# Mutating an antibody Fv against tRNA(adenine(34)) deaminase

The binder covered a largely helical surface of tRNA(adenine(34)) deaminase from Alphaproteobacteria. This patch, rich in charged side chains, took in the N-terminus, the first helix, a helix near the C-terminus and parts of neighbouring loops.

Target sequence: MTEHQDFMRQALTLGEAADKEGDMGVGAVIVRDGKVIGRGRNRMHSRRDPLIHAETDAIADACKALDTDDLSGSTLYTTMEPCPMCAGAMMNAKIGHWVLGGRFKAVGRRYGDYSVETFLKFVDANIEVTTGILPDECQALRNRYYARR

Starting Fv: VH: DVQLQESGPSLVKPSQTLSLTCSVTGDSIDLFYFSWIRKFPGNRLEYMGYVSLIGFTGYNPSLKSRISITRDTSKNQYYLDLNSVTTEDTATYYCANTGFDYWGQGTLVTVSA VL: DIVLTQSPATLSVTPGNSVSLSCRASQSVKTSLHWYQQKSHESPRLLIKYAKRLMSGIPSRFSGSGSGTDFTLSINSVETEDFGMYFCQQTETNTFTFGGGTKLEIK

Folding the sequences together gives this model.
């Protein structure tokens, strides 16, 4: 179990909680200096708020805990590739390293040709992206949501 | 605060299946990944495998044909089945979360005729 | 598969002195190397995660160093409660291999 896999498993635990609550099974953790500083999960249906994705929830959690709007020097682990809204939020929070589990291309739901890489090129951002961390488990958890619809 | 406890038989005959239960209690009993580890006489530790809360497993290749790790999330219980045991499977068996910061007390299982 | 070799097998020390325990991997495990203490009749206790990260509640006299193949657990000013077995473990590969252990005993 590598360090990236360790943190992604923690994000998966949050995603399982979201799945049990009837939301999409997506979780996220924010890490700085080897410690989790923020935790989030999709809460869209349970909170009736389409803006509460795992990534935005984790950002809000970290910023509240640290009393800051700046998450520089941190890494965000998400079980599912961030949508355009969450990618923008992660940039605004200054999160410099993004670690992804599942990808939109792999699960059959796409935002056209959108990917994190095409988004970052479009906005000329210098952000490190790591992919392929537990992708099968991450995608299986998220796909439960669509299987029950 | 999470607590893990192993239970099952202390004596198993050769060729039978060794079956153990890990019971998880405590306030943070959410969605843990759980592992089984054993300690042989002579203090050698061996990682056996894990199960995730969504049913993915990973097994030590040395055990892959004999081992099954399963779960019942409604009971917060995790199970080890080790088939076709021999006296060389005599060990203290531990369950732990996959971060290994929480361990059960261990249960000694003796395999003998 | 990865073999972890711990040395020495037994280390005798007078309380108050400092010691270092070695763990050597047969191939690189990067930083995925962890240290455990196990006292008689107890379960293993995680001391150090990812070579250098001291776990919450572990005294600061414990520290870890190394990367790749050579790793060290250091105990500064050994106390009587520190005697027992020490194990390293790698998690870079799916076998999650443990070392053979070092027994720390009173001199």
């Amino acid at each position: 179990m590598t360090e990236h896999q360790d943190f992604m498993r923690q994000a998966l635990t949050l995603g399982e909680a979201a799945d049990k609550e009837g939301d999409m099974g997506v979780g996220a953790v924010i890490v700085r200096d080897g410690k989790v500083i923020g935790r989030g999960r999709n809460r869209m249906h349970s909170r009736r708020d389409p803006l509460i994705h795992a990534e935005t929830d984790a950002i809000a959690d970290a910023c509240k805990a640290l009393d800051t709007d700046d998450l520089s020097g941190s890494t965000l682990y998400t079980t599912m590739e961030p949508c355009p809204m969450c990618a923008g939020a992660m940039m605004n929070a200054k999160i410099g390293h993004w670690v992804l589990g599942g990808r939109f291309k792999a699960v059959g739901r796409r935002y056209g040709d959108y990917s994190v890489e095409t988004f970052l090129k479009f906005v000329d951002a210098n952000i490190e992206v790591t992919t392929g961390i537990l992708p099968d488990e991450c995608q299986a958890l998220r796909n439960r949501y669509y299987a029950r619809r | 605060d999470v607590q893990l406890q192993e239970s099952g038989p202390s004596l198993v005959k050769p060729s039978q299946t060794l079956s153990l239960t890990c019971s998880v209690t405590g306030d943070s009993i959410d969605l843990f990944y759980f592992s089984w580890i054993r300690k042989f006489p002579g203090n050698r530790l061996e990682y056996m495998g894990y199960v995730s809360l969504i049913g993915f497993t990973g097994y030590n290749p040395s055990l892959k044909s004999r081992i099954s790790i399963t779960r019942d999330t409604s009971k917060n219980q995790y199970y080890l089945d080790l088939n076709s045991v021999t006296t060389e499977d005599t060990a203290t068996y531990y369950c732990a979360n996959t971060g290994f910061d929480y361990w059960g007390q261990g249960t000694l299982v003796t395999v003998s005729a | 598969d990865i073999v972890l070799t711990q040395s020495p097998a037994t280390l005798s020390v007078t309380p108050g002195n400092s010691v270092s325990l070695s763990c050597r991997a047969s191939q690189s495990v990067k930083t995925s190397l962890h240290w455990y203490q196990q006292k008689s009749h107890e379960s293993p206790r995680l001391l150090i995660k990812y070579a250098k990260r001291l776990m919450s509640g572990i005294p600061s006299r414990f520290s870890g160093s190394g990367s790749g193949t050579d790793f060290t657990l250091s105990i500064n000013s050994v106390e009587t409660e520190d005697f027992g077995m020490y194990f390293c473990q790698q998690t870079e590969t799916n076998t999650f291999t443990f070392g053979g252990g070092t027994k720390l005993e009173i001199k």

All structures and outcomes were computed, and none was measured by experiment. Binder residues carry H: for the heavy chain or L: for the light chain and are numbered sequentially along each. Unprefixed residues belong to the target. Each mutant was made from, and compared with, the best design at that point, called the reference.

## Proline in place of H:Gly99

This mutation was predicted to make binding stronger, and it was carried forward. The CDR-H3 glycine had only grazed Met1, whereas proline rested against Arg9. L:Tyr50 also gained a hydrogen bond to the Met1 backbone. The proline ring probably added packing surface and may have stiffened the loop.

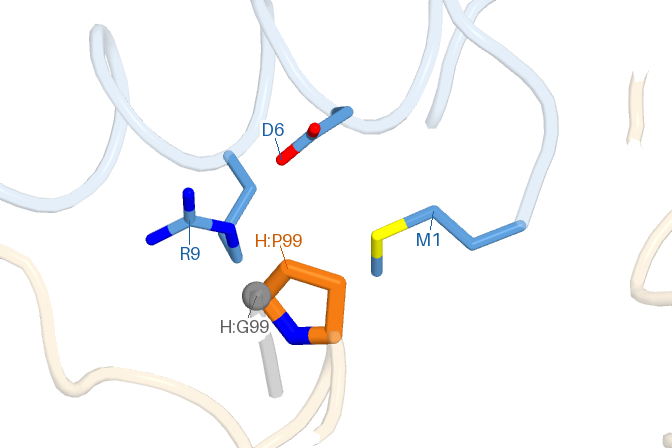
Proline (orange) in place of H:Gly99 (gray), with target residues Met1, Asp6 and Arg9 in blue. In every panel, a dashed line is a polar contact in that particular model; only those that persist from model to model count as bonds in the text.

## Asparagine in place of H:Phe32, arginine in place of L:Tyr50

The pair was computed to be strongly affinity-reducing and was dropped. In the reference, H:Phe32 lay against Leu12, while L:Tyr50 covered Thr2, Glu3 and Asp6 and hydrogen-bonded to the backbone of Met1 and Thr2. The mutant could not be placed reliably on the target. Losing either aromatic ring might have been responsible.

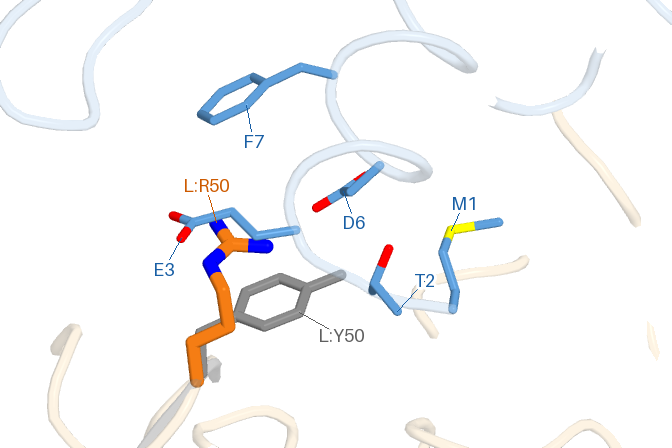
Arginine in place of L:Tyr50, overlaid on the earlier pose beside Met1, Thr2, Glu3 and Asp6.

## Glutamine in place of L:Ser32

Modelled binding after this mutation was much weaker, so serine stayed. This small CDR-L1 residue had sat just within reach of Met1 and Thr2. Glutamine may have crowded the target's N-terminus, although no dependable binding geometry emerged to confirm this.

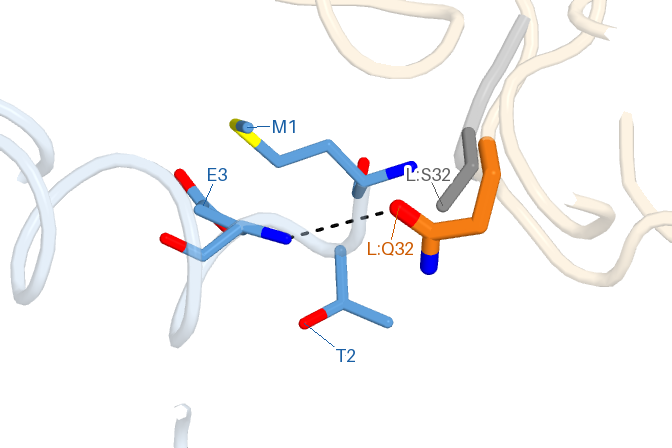
Glutamine in place of L:Ser32, with Met1, Thr2 and Glu3.

## Threonine in place of L:Tyr50

The threonine mutant was expected to bind far less tightly than the reference and was set aside. Its position on the target was uncertain. Threonine retained a hydroxyl, but was probably too short to reproduce tyrosine's hydrogen bonds to the target backbone or its broad contact with Thr2, Glu3 and Asp6.

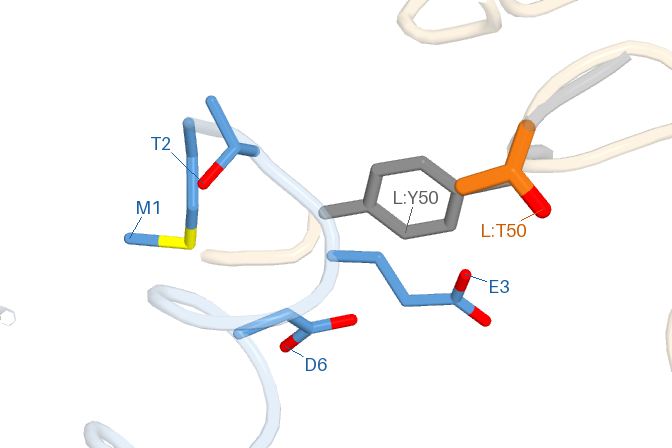
Threonine in place of L:Tyr50, overlaid on the earlier pose beside Met1, Thr2, Glu3 and Asp6.

## Threonine in place of L:Tyr50, asparagine in place of L:Glu92

On this prediction, the pair made binding much weaker, and the reference stood. L:Glu92, in CDR-L3, had only brushed Thr2, and again no trustworthy complex emerged. Threonine alone had already caused a large loss, which asparagine did not repair.

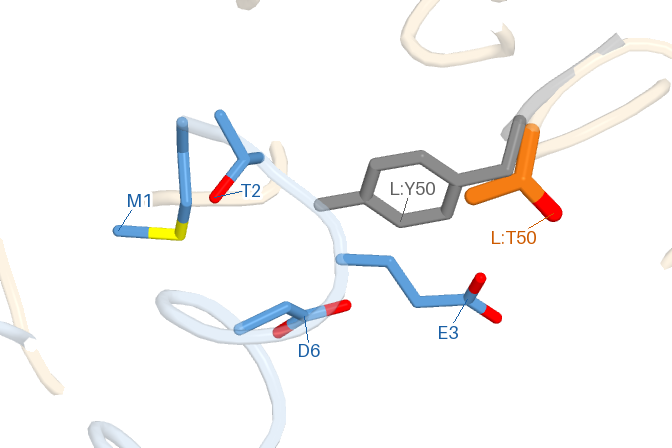
Threonine in place of L:Tyr50 in the double mutant, overlaid on the earlier pose near Met1, Thr2, Glu3 and Asp6.

## Arginine in place of H:Phe56

The calculation classed this mutation as strongly affinity-reducing, and it was discarded. The CDR-H2 phenylalanine had spanned Asp136, Glu137 and Ala140. Arginine formed a salt bridge with Asp136 but left the other two. H:Ile54 exchanged contact with Leu141 for Asp136, and H:Tyr33 lost Arg9. Pairing charges apparently did not compensate for the ring's packing.

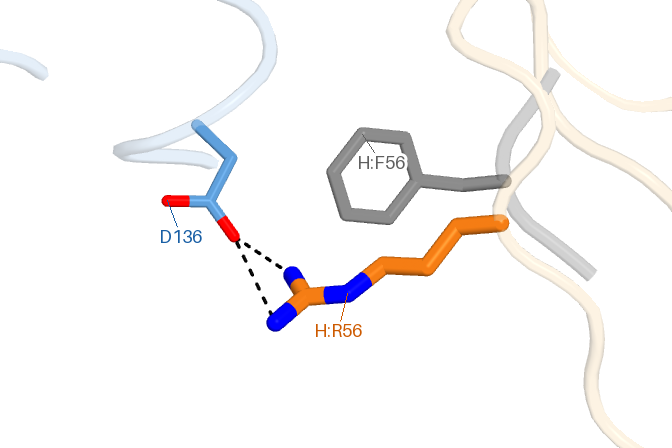
Arginine in place of H:Phe56 beside Asp136, with the old binder overlaid on the new pose.

## Glutamate in place of H:Ile29, asparagine in place of H:Asp30

Predicted binding after these CDR-H1 mutations was weaker, and neither was kept. H:Glu29 skimmed Thr13 as isoleucine had, and H:Asn30 preserved a backbone hydrogen bond to Arg9, so the local contacts did not explain the result. Farther away, H:Ile54 lost contact with Leu141, possibly through a shift in the loops.

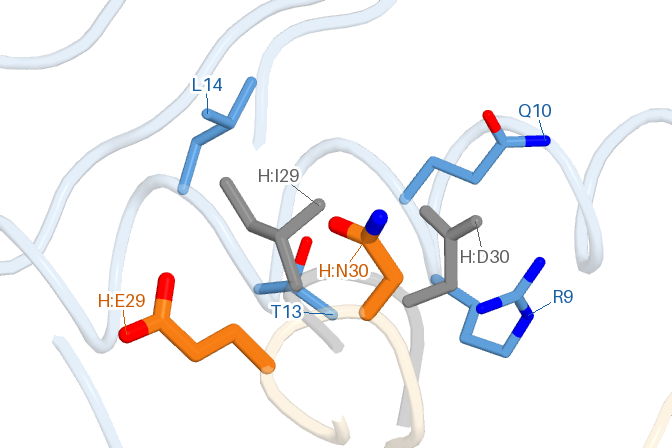
Glutamate in place of H:Ile29 and asparagine in place of H:Asp30, with Arg9, Gln10, Thr13 and Leu14.

## Aspartate in place of H:Thr98

This mutant was predicted to hold the target far less tightly than the reference, so threonine remained. H:Thr98 had pressed against Met1, and the mutant had no reliable placement. A negative charge was probably costly beside the nonpolar methionine side chain.

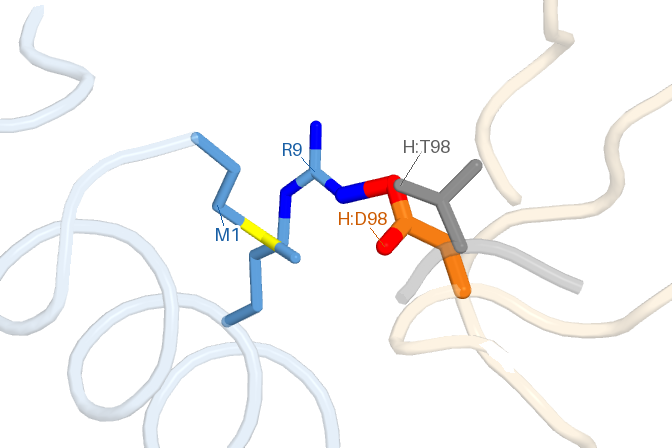
Aspartate in place of H:Thr98, with Met1 and Arg9.

## Phenylalanine in place of L:Leu33

In the model, phenylalanine made binding stronger, and it joined H:Pro99 in the reference. Neither side chain touched the target consistently, so direct contacts offered no explanation. The larger residue may have supported CDR-L1 from within the domain.

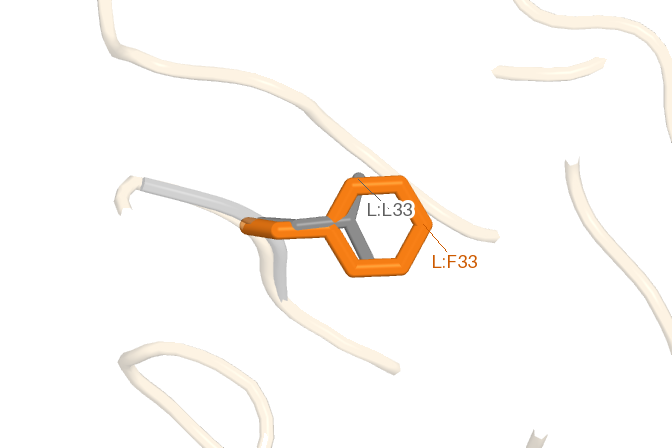
Phenylalanine in place of L:Leu33, with no target residue near enough to draw.

## Histidine in place of H:Tyr33, proline in place of H:Leu53

The pair was predicted to be sharply affinity-reducing and was dropped. Histidine kept tyrosine's contacts with Arg9 and Glu137, including the hydrogen bond to Glu137, but lost Met1 and Leu134. Proline gave up leucine's contact with Glu16. H:Pro99 also traded Arg9 for Met1, and H:Asp30 lost its backbone bond to Arg9. Reduced packing at either mutated position could have contributed.

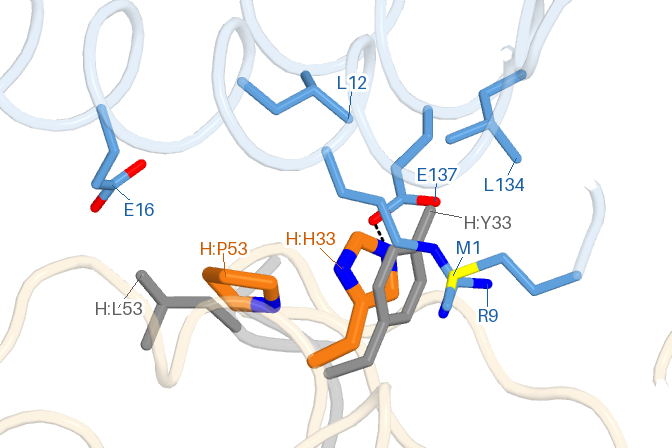
Histidine in place of H:Tyr33 and proline in place of H:Leu53, with Met1, Arg9, Glu16, Leu134 and Glu137.

## Tyrosine in place of H:Pro99, phenylalanine in place of L:Tyr50

Computed binding after these mutations was much weaker, leaving the reference unchanged. Proline had fitted against Asp6 and Arg9, whereas tyrosine scarcely reached Arg9. L:Phe50 preserved the ring's packing but, lacking a hydroxyl, lost the hydrogen bonds to Met1, Thr2 and Asp6. H:Asp30 lost its bond to Arg9, and H:Thr98 its contact with Met1. The effects of the two mutations could not be separated.

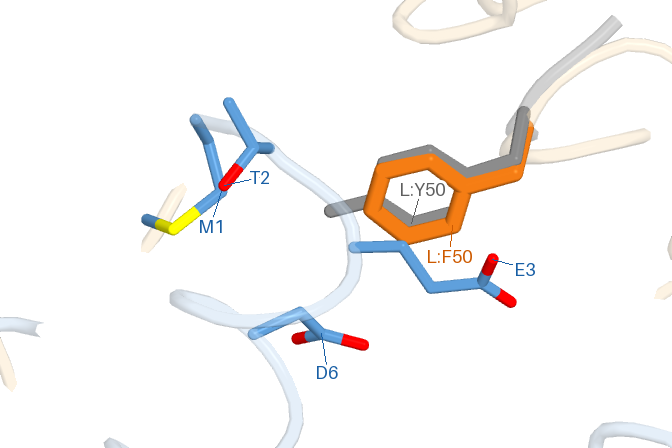
Phenylalanine in place of L:Tyr50, with Met1, Thr2, Glu3 and Asp6.

## Tyrosine in place of both H:Phe32 and L:Phe96

This mutant was expected to bind more tightly than the reference, and it became the new one. H:Tyr32 still lay against Leu12, and added contact with Arg9 and a hydrogen bond to Glu137. L:Tyr96 stayed against Met1 and gained a hydrogen bond to its backbone. Both hydroxyls seemed to find partners without sacrificing packing, although neither mutation was tried alone.

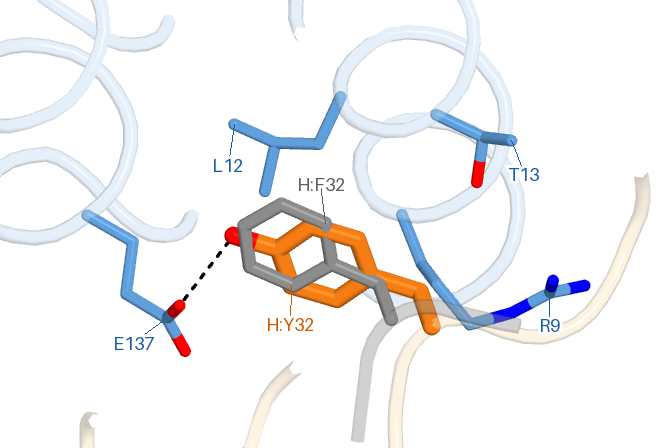
Tyrosine in place of H:Phe32, with Arg9, Leu12, Thr13 and Glu137.

## Glutamate in place of H:Ser52

Glutamate was predicted to make binding far weaker and was not kept. Serine had hydrogen-bonded to Glu137, and the mutant could not be positioned with confidence. The longer side chain probably crowded this site, with repulsion from Glu137 a possible further cost.

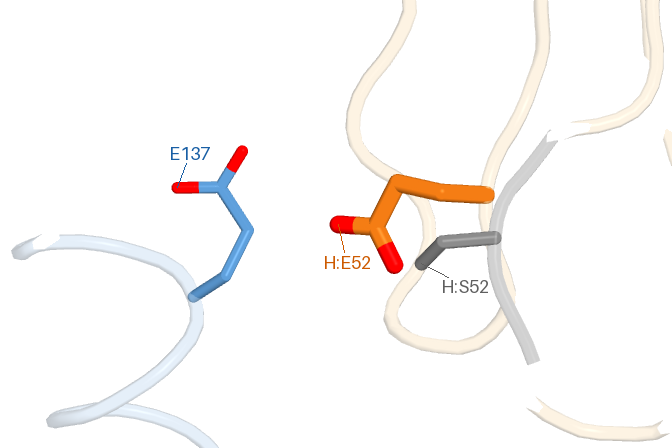
Glutamate in place of H:Ser52, beside Glu137.

## Tyrosine in place of L:Lys49

This framework mutation was computed to be affinity-reducing, so lysine stayed. Lysine had formed a salt bridge with Asp6 in the starting design but only grazed it in the reference. Tyrosine made no consistent target contact, and H:Arg71 came close to the similarly charged Arg144. Less favorable electrostatics may have accounted for the decline.

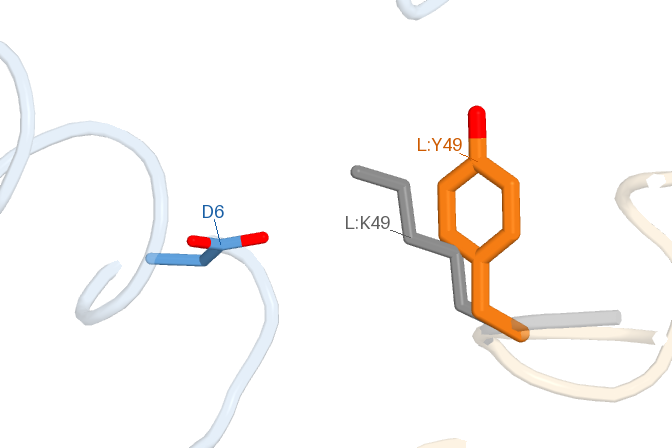
Tyrosine in place of L:Lys49, with Asp6.

## Lysine in place of both H:Ser52 and H:Phe56

Modelled binding with the two lysines was much weaker, and both were discarded. H:Lys52 formed a salt bridge with Glu137 and H:Lys56 with Asp136, replacing serine's hydrogen bond and phenylalanine's packing. H:Tyr32 lost Leu12 and its bond to Glu137, and H:Tyr33 lost Arg9. H:Leu31 gained Leu12 and Glu16, and H:Ile54 gained Asp136, but the lost aromatic contacts apparently mattered more.

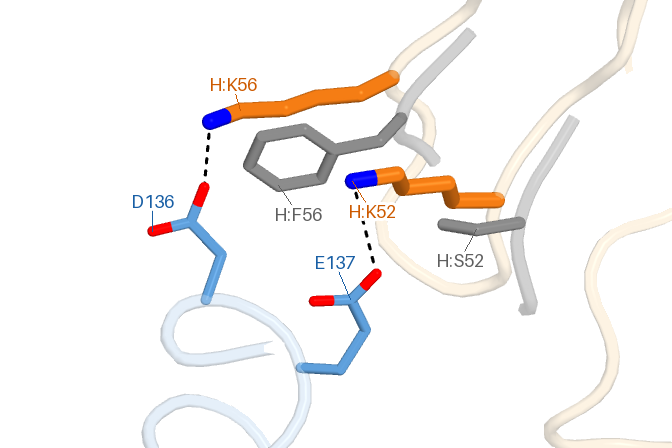
Lysine in place of H:Ser52 and H:Phe56 near Asp136 and Glu137, with the old binder overlaid on the new pose.

## Arginine in place of H:Ser52, histidine in place of L:Arg53

This mutant was predicted to bind far less tightly than the reference and was dropped. H:Ser52 had bonded to Glu137, while L:Arg53 had formed a salt bridge with Glu3 and leaned on Gly34. No reliable complex was obtained. Arginine may have been too bulky, and histidine, usually uncharged, was unlikely to preserve the salt bridge.

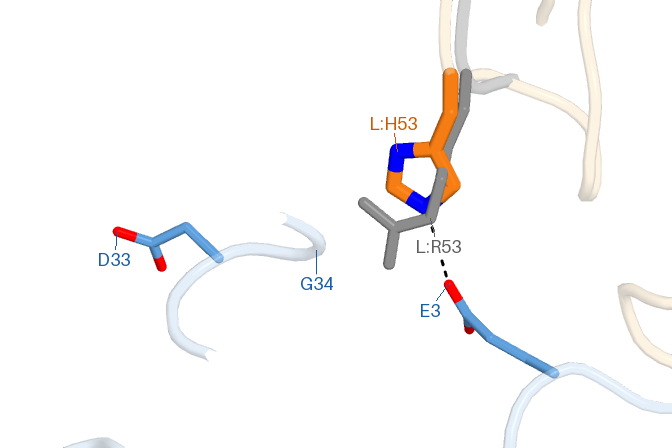
Histidine in place of L:Arg53, with Glu3, Asp33 and Gly34.

## The final design and the target's preferences

The best design combined H:Pro99, L:Phe33, H:Tyr32 and L:Tyr96. Its predicted binding was far better than that of the starting Fv, and its interface was modelled with confidence.

Final Fv: VH: DVQLQESGPSLVKPSQTLSLTCSVTGDSIDLYYFSWIRKFPGNRLEYMGYVSLIGFTGYNPSLKSRISITRDTSKNQYYLDLNSVTTEDTATYYCANTPFDYWGQGTLVTVSA VL: DIVLTQSPATLSVTPGNSVSLSCRASQSVKTSFHWYQQKSHESPRLLIKYAKRLMSGIPSRFSGSGSGTDFTLSINSVETEDFGMYFCQQTETNTYTFGGGTKLEIK

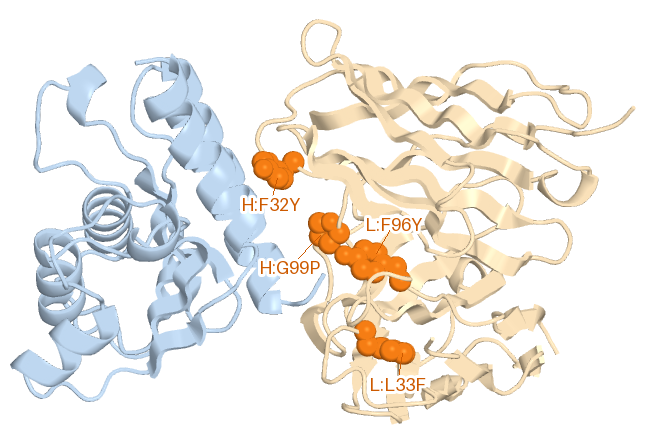
The final complex, with the target pale blue, the binder pale orange and the mutated side chains as orange spheres.

The predictions favored a close grip on the target's N-terminus. H:Tyr33, H:Thr98, L:Thr91 and L:Tyr96 surrounded Met1, with the latter two also bonding to its backbone. L:Tyr50 supplied both a ring and hydrogen bonds, and L:Arg53 a positive charge for Glu3. Along the first helix, compact H:Pro99 suited Asp6 and Arg9, and H:Leu53 met Glu16. Away from direct contact, L:Phe33 was preferred to leucine.

Around Glu137, they favored neutral hydroxyl groups from H:Tyr32, H:Tyr33 and the small H:Ser52, flanked by nonpolar packing from H:Ile54 and H:Phe56. They argued against long charged residues in place of H:Ser52 or H:Phe56, even when salt bridges formed. They also disfavored shortening L:Tyr50, lengthening L:Ser32 to glutamine, putting an acid in place of H:Thr98, or exchanging L:Lys49 for tyrosine.